# A nanobody against an EspG family protein, one change at a time

Let's begin with the surface our nanobody covers. It is a patch of beta strands, bordered by loops and helices, on an ESAT-6 protein secretion system EspG family protein from Pseudonocardiaceae.

Here is the target: MLEHQEILRTRTLVRLLQRTGTEPHATLEKGATWYSREALQQIDAEIHAELARVGLANENGVHPDLLATVEAIGHPELEFYGWISGLHDGAPVDLSVLAGSGRGEAFTLVNNEAAGVVVLASVPARELVDAFLLQLPQQSPANAHALSVPKAKVEGRKGESLSEDSLMRSEVPDAAQRELNEFKRIMGLERTGGGQLYVAARNRSGQRQRAEKPITYLDTAEGRWLVEETPGTGEPMLAAAPATPELLRSRLREAQRTLAD

And here is the starting nanobody: EVQLVESGGGLVQPGGSLRLSCAASGFISALYLVIGWVRRAPGKGEELVAYIDLVEGDTWYADSVKGRFTISADISKNTAYLQMNSLRVEDTAVYYCARARYASPDVDDFSDWGQGTLVTVSS

The predicted pose of the binder on its target:
Amino acid sequence: MLEHQEILRTRTLVRLLQRTGTEPHATLEKGATWYSREALQQIDAEIHAELARVGLANENGVHPDLLATVEAIGHPELEFYGWISGLHDGAPVDLSVLAGSGRGEAFTLVNNEAAGVVVLASVPARELVDAFLLQLPQQSPANAHALSVPKAKVEGRKGESLSEDSLMRSEVPDAAQRELNEFKRIMGLERTGGGQLYVAARNRSGQRQRAEKPITYLDTAEGRWLVEETPGTGEPMLAAAPATPELLRSRLREAQRTLAD
Amino acid sequence: EVQLVESGGGLVQPGGSLRLSCAASGFISALYLVIGWVRRAPGKGEELVAYIDLVEGDTWYADSVKGRFTISADISKNTAYLQMNSLRVEDTAVYYCARARYASPDVDDFSDWGQGTLVTVSS
């Protein structure tokens, strides 16, 4: 268990995972590169020097706490992960996040691929989903009511189209039409950020199972929105709701529960 | 929300010393890899004073302060420090802690600023 946060080069973590025989998690995938035996010897020496500067290696090898965390990253029993994009202070944000647990270790991992670095920390296992959500950019939820509209009215069916005539306002406004118009307005807002969040876990057989659909949020000038498809009586519905931390946690926990035996 | 809070400014005579601190609340962001100090003297623009790369530990100093100032960081405390020795009247300025996204930044690359702390060097 790491005593504090560590900043490492992404290649360092990927190489440590490779040395355990583990494929990098999808959140680290671009760090994987083939090297000759001679190049690997040089890379391993550079990694050792990097780790020694921060007290994570010495003449006896890599620190046991880092190795335990690397094992958990390589073989997580529970994962919350995703890709986060948008703008911060007018500059692009593009990060991947993994919060995982296994074998008595729990961790967060934030990968900045453009900079080639990861921020790695140990966390209490009971706080894993909250530790994951803390890695999202801070954004207020939208100050609005949740909306739910038929998917067919937004996306259309084969042989049907959303013509300008089908969007024309009737003489008597319909509450359902106002809700559809508001949903379309929200989906057309300029994005200041967003993310796709996933849950995976291992079943009793040790097989990794991922929840089929991500939890998707959008950041706009009006705040954060959770966008999802929900079952409706008779037809699929699309929903947009203010994405509070409580709502996001609830959706992640629901997704986790679908992965039980 | 992460917020940078500077402390340690004040009035000091020429030749004296001060130590500035910059405490960040919250977790270290993978977005900001460099922390540094920028100063603004009366009637002058912004001058990059010193920075430290949190990944490699490399430091940089402006020629005007080299040999007199030392930057350091304690990642476990989420705090950066500027030790200022042999202070001169020309060092009088408001000192801001700031962070940058990229290695080897210039002053325009710094964003996410603190509120500043005043250093006055005077007899």

The structures and binding effects are all computed, not measured, and may be mistaken. Residues are numbered sequentially along each chain, without an antibody numbering scheme. We build each design on the best so far, the baseline, and compare the two.

## 1. Y32Q

We start in CDR1 with Y32Q, and predicted affinity decreases sharply. Tyr32 rests against the target's His88 and hydrogen-bonds to His88 and Asp89. With glutamine, the binder cannot be placed reliably. Glutamine can also form hydrogen bonds, so the missing ingredient may be the ring's reach and flat face.

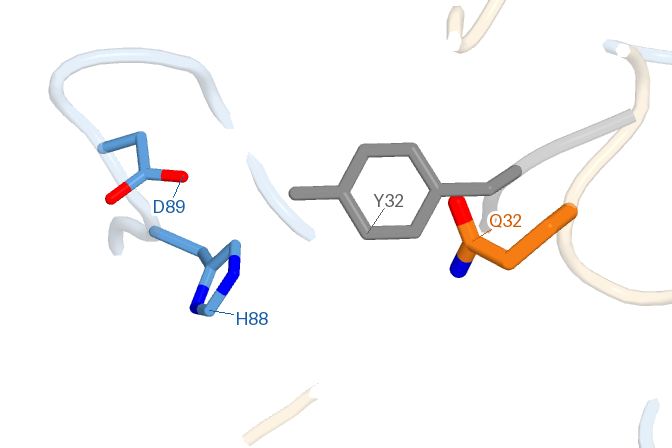
Y32Q is laid onto the baseline pose near target His88 and Asp89, with the old side chain gray, the new one orange and target residues blue. Here and below, any dashes link polar atoms that lie close in one sampled model; a bond that most other predictions lack is treated as absent in the text.

## 2. A30H

With A30H, also in CDR1, the predicted effect is strongly negative. Ala30 nestles against target Val110 and Val119, with a backbone hydrogen bond to Asn112. The histidine design has no dependable pose, but a polar ring plausibly crowds a space that suits a methyl group.

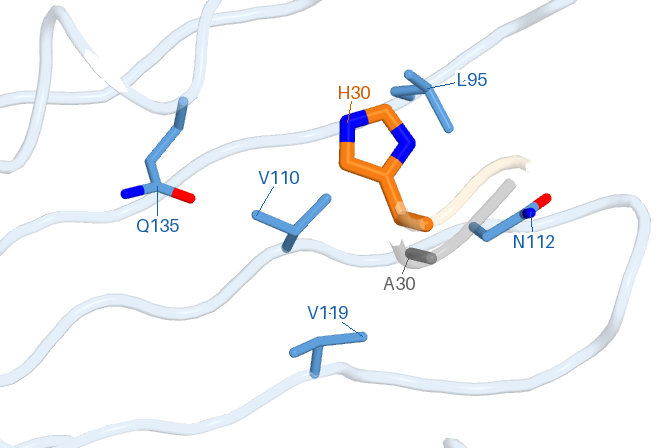
A30H is shown with target Val110, Asn112 and Val119.

## 3. L33Q

The L33Q design is predicted to bind much more weakly. Leu33, in CDR1, makes a hydrophobic contact with Val117 on a target strand. Where glutamine would sit is uncertain, though its amide is probably a poor partner for valine.

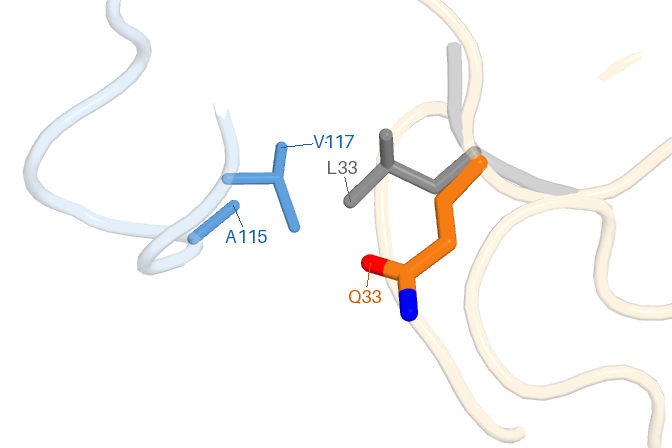
L33Q is overlaid on the baseline pose beside target Ala115 and Val117.

## 4. A30K

Returning to binder position 30 with A30K, we see a large decrease in predicted affinity. Alanine's fit against target Val110 and Val119 gives way to an unresolved pose. Lysine and histidine are both larger and more polar than alanine, which suggests a tight, nonpolar site.

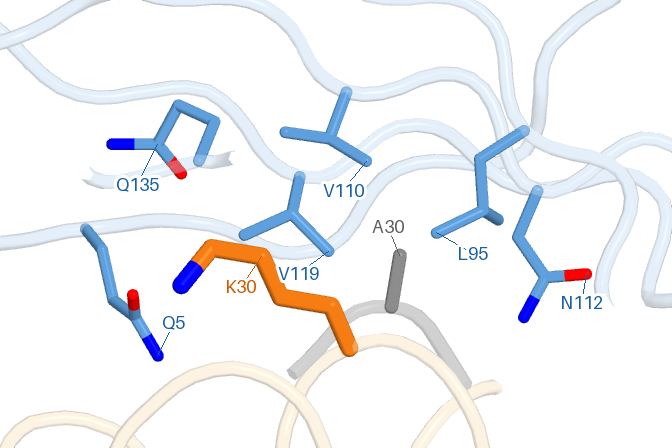
A30K appears among target Leu95, Val110, Asn112 and Val119.

## 5. E56Q

Over in CDR2, E56Q has a strongly negative predicted effect. Glu56 forms salt bridges with target Arg9 and Arg53, while the glutamine design yields no trustworthy arrangement. Since glutamine has nearly the same shape, the lost charge is the likely cause.

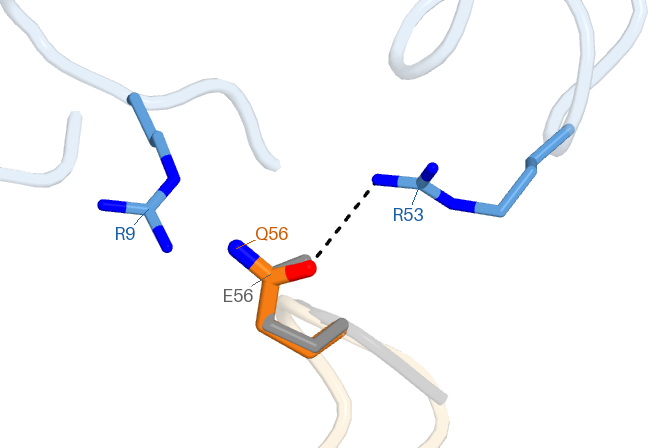
E56Q is drawn with target Arg9 and Arg53.

## 6. F27S

F27S leaves predicted affinity about where it was, so we keep the baseline. Phe27, in CDR1, lies against target Leu134, whereas serine only grazes target Gln5. Elsewhere, binder Val55 picks up a contact with target Ile7. Either the ring contributes little, or that new contact makes up for it.

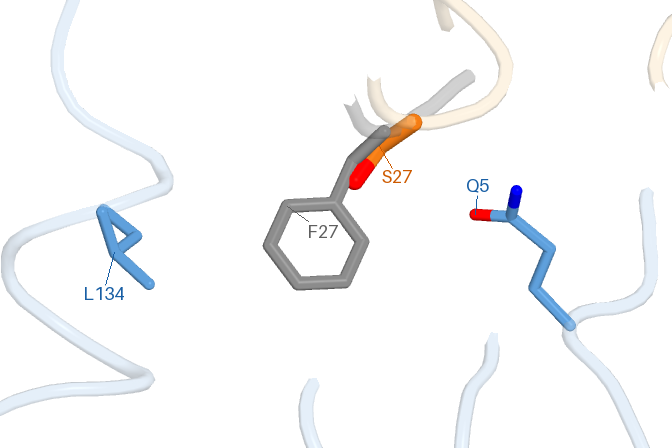
F27S is shown with target Gln5 and Leu134.

## 7. L54E

With L54E, in CDR2, the nanobody is predicted to bind far more weakly. Leu54 leans on target Ile7, and no reliable complex emerges with glutamate. Bringing a charge up to a hydrophobic side chain probably means shedding water for little in return.

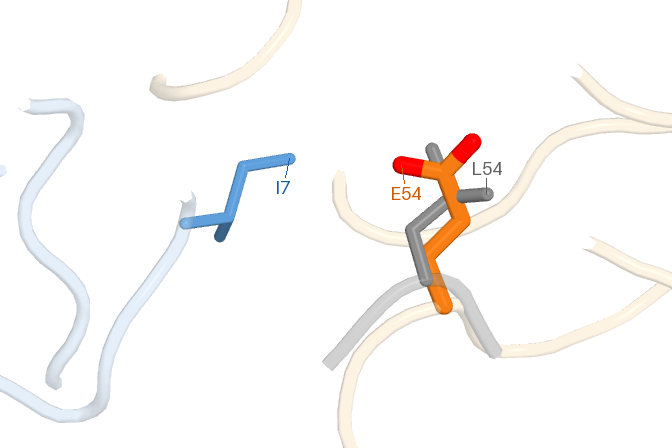
L54E appears beside target Ile7.

## 8. L31I

Back in CDR1 we have L31I, and predicted affinity increases sharply. This becomes the baseline. Leucine and isoleucine both press against target His88 and Val93, while the contact with target Ile7 passes from binder Leu54 to Val55. Those contacts hardly explain so large a gain. Isoleucine branches closer to the backbone, which may improve the fit or steady the loop.

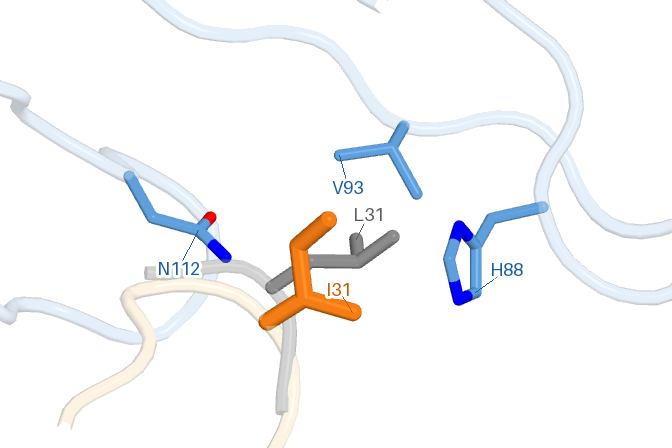
L31I is drawn with target His88, Val93 and Asn112.

## 9. E56L

For E56L, the predicted effect is strongly negative. In this baseline, Glu56 lies along target Arg9 and forms a salt bridge with it. Leucine leaves the pose in doubt. It could offer packing but no charge, which again points to electrostatics.

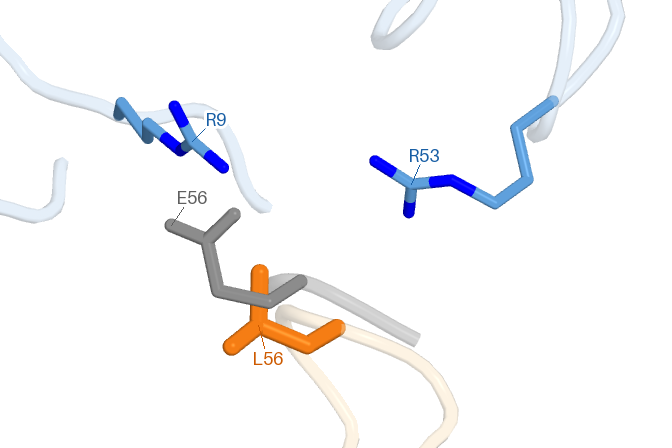
E56L is shown beside target Arg9 and Arg53.

## 10. L33P

L33P brings a steep decrease in predicted affinity. Leucine covers target Val117, and with proline we have no credible pose to inspect. Proline is shorter and restricts the backbone, so it may distort CDR1. Like glutamine, it also lacks leucine's projecting hydrophobic tip.

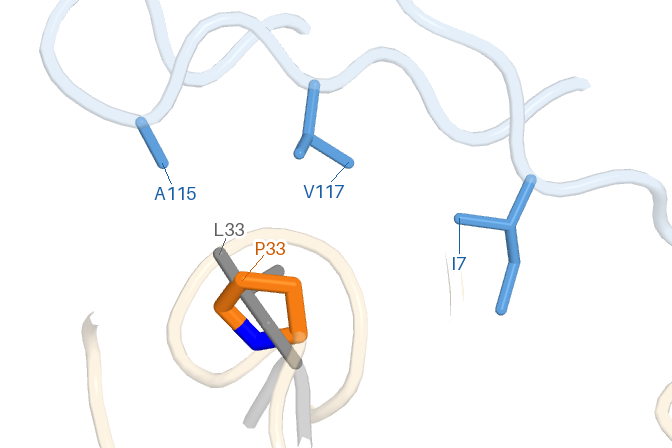
L33P appears with target Ile7, Ala115 and Val117.

## 11. V55F

The V55F design is predicted to bind much more weakly. Val55, in CDR2, touches target Ile7 and Val117 and has a backbone hydrogen bond to Arg53. Phenylalanine keeps that packing and reaches target Leu8 and Arg9, but loses the hydrogen bond. Touching more surface need not help, and here the ring may push the loop out of position.

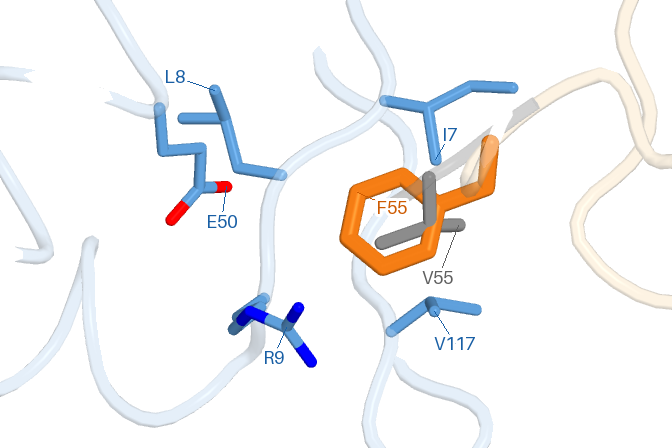
V55F is drawn among target Ile7, Leu8, Arg9 and Val117.

## 12. G57W

The G57W design is predicted to bind more tightly, and we carry it forward. Gly57, in CDR2, only brushes target Arg53, whereas tryptophan settles against Val54 on the same helix. The added hydrophobic contact seems to outweigh the loss of binder Val55's backbone hydrogen bond to target Arg53.

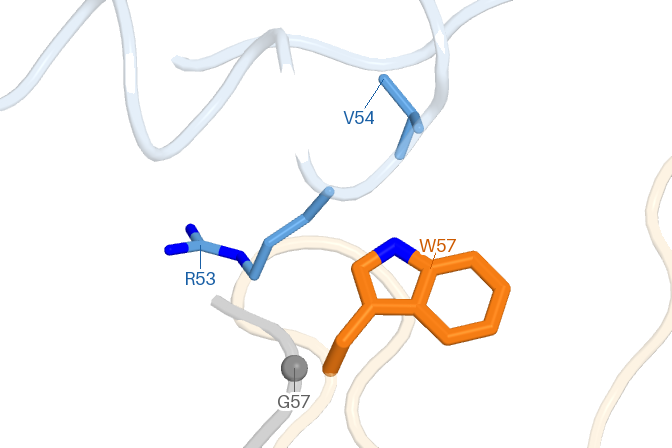
G57W is shown with target Arg53 and Val54.

## 13. R101P

Moving to CDR3, R101P has a negative predicted effect. Arg101 now skims target His88, Ala91, Pro92 and Val93, and proline makes no lasting contact. Binder Tyr32 gains packing and a hydrogen bond with target His88, but binder Ser111 loses its packing against target Asp89. Proline may be reshaping CDR3.

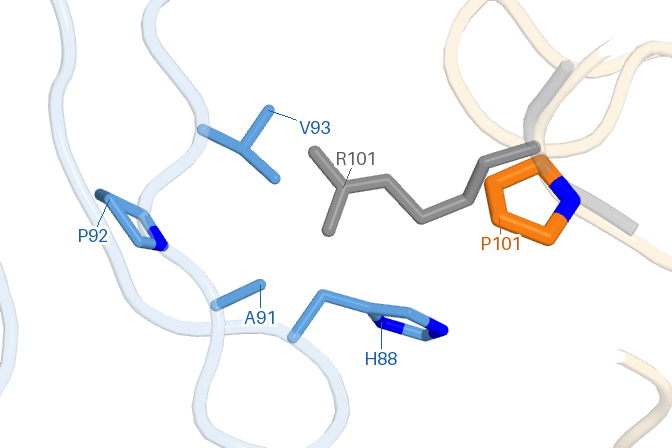
R101P appears near target His88, Ala91, Pro92 and Val93.

## 14. I28L

With I28L, in CDR1, predicted affinity increases, giving us a new baseline. Isoleucine contacts target Gln5, Ile7 and Val119. Leucine gives up Val119, lies along Gln5, Glu6 and Ile7, and makes a backbone hydrogen bond to Gln5. Moving the branch point outward may let the loop sit closer to this stretch.

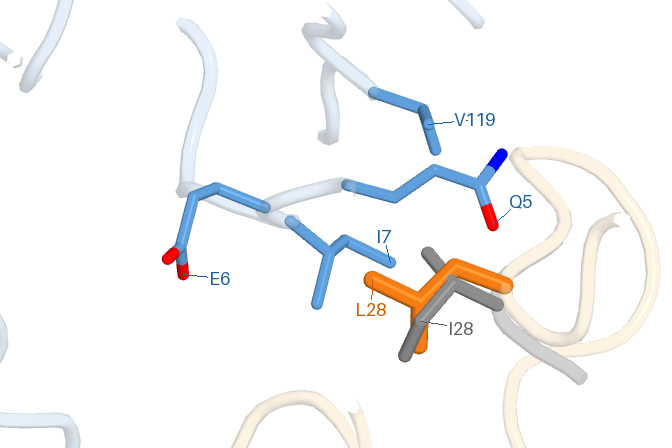
I28L is drawn with target Gln5, Glu6, Ile7 and Val119.

## 15. G26L

The predicted effect of G26L is roughly neutral, and the baseline stands. At this CDR1 position, glycine and leucine alike make only glancing contact with target Gln5. The extra hydrophobic bulk apparently finds little to cover.

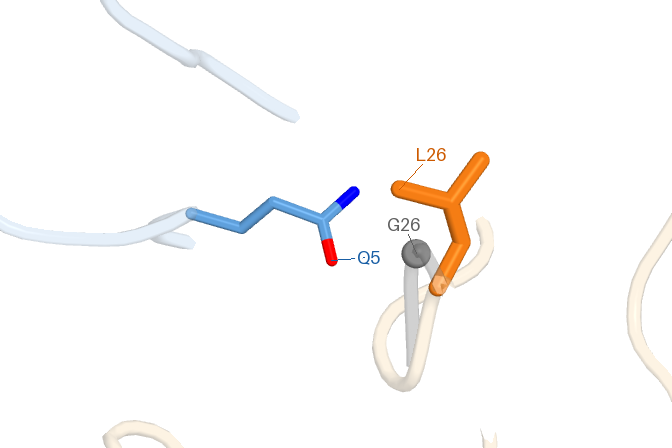
G26L is shown beside target Gln5.

## 16. F27Y

With F27Y, predicted affinity decreases greatly. In this baseline Phe27 scarcely reaches target Gln5, while tyrosine lies against target His88 and Pro137. Meanwhile, binder Leu28 loses its backbone hydrogen bond to target Gln5 and its packing with Gln5 and Glu6. Serine is tolerated in design 6, so the trouble may be a hydroxyl at the tip of a long ring, drawing CDR1 into another arrangement.

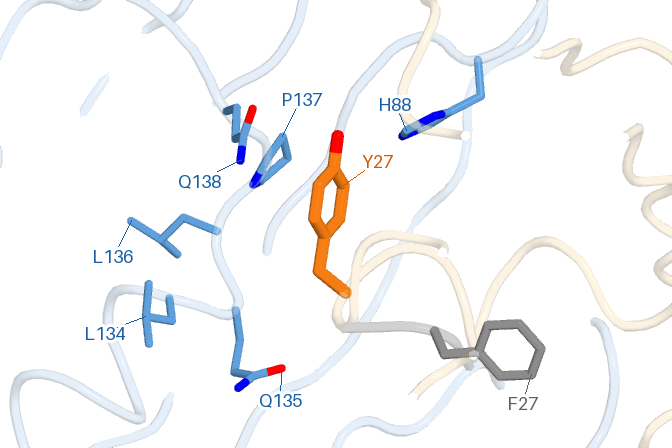
F27Y is shown with the old binder laid onto the new pose, near target His88, Leu134 and Pro137.

## 17. E56D

E56D leaves predicted affinity essentially unchanged, so glutamate stays. Its salt bridge to target Arg9 gives way to faint contacts between aspartate and target Arg9 and Arg53. Set beside glutamine and leucine on earlier baselines, this suggests that a nearby negative charge matters more than an exact salt bridge.

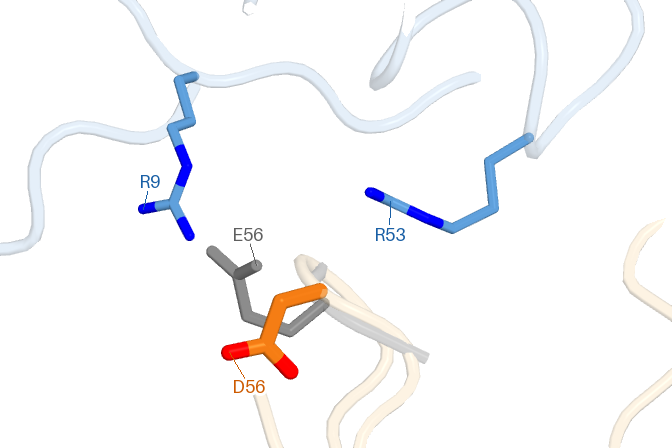
E56D appears with target Arg9 and Arg53.

## What this target wants from a binder

The best overall is design 14, which carries L31I, G57W and I28L and is predicted to bind far more tightly than the start, with a confidently modelled interface.

Here is its sequence: EVQLVESGGGLVQPGGSLRLSCAASGFLSAIYLVIGWVRRAPGKGEELVAYIDLVEWDTWYADSVKGRFTISADISKNTAYLQMNSLRVEDTAVYYCARARYASPDVDDFSDWGQGTLVTVSS

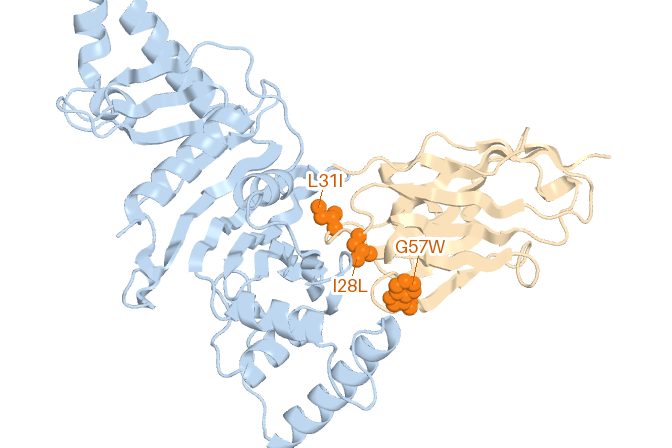
The whole final complex shows the target in pale blue, the binder in pale orange, and the side chains changed by I28L, L31I and G57W as orange spheres.

In CDR1, the predictions favor closely fitted hydrophobic side chains: Leu28 along target Gln5 to Ile7, a small Ala30 against target Val110, Ile31 on target His88, Val93 and Leu95, and Leu33 on target Val117. They also prefer Tyr32 to glutamine, although it is not among the final design's main contacts.

In CDR2, they favor a hydrophobic Leu54, a compact Val55, an acid at position 56 near target Arg9, and Trp57 against target Val54. Around this core, framework Ile75 and Ser76 meet target His4, while CDR3's Arg101 and Ser111 hydrogen-bond to the target's His88 backbone and Asp89, respectively.

On the binder, the predictions argue against large polar residues at 30, glutamine at 32 or 33, glutamate at 54, phenylalanine at 55, a neutral residue at 56, tyrosine at 27, and proline at 33 or 101. What they favor is a snug hydrophobic fit on the target's strands, a negative charge near its arginines, and added bulk only where there is room for it and a surface to meet it.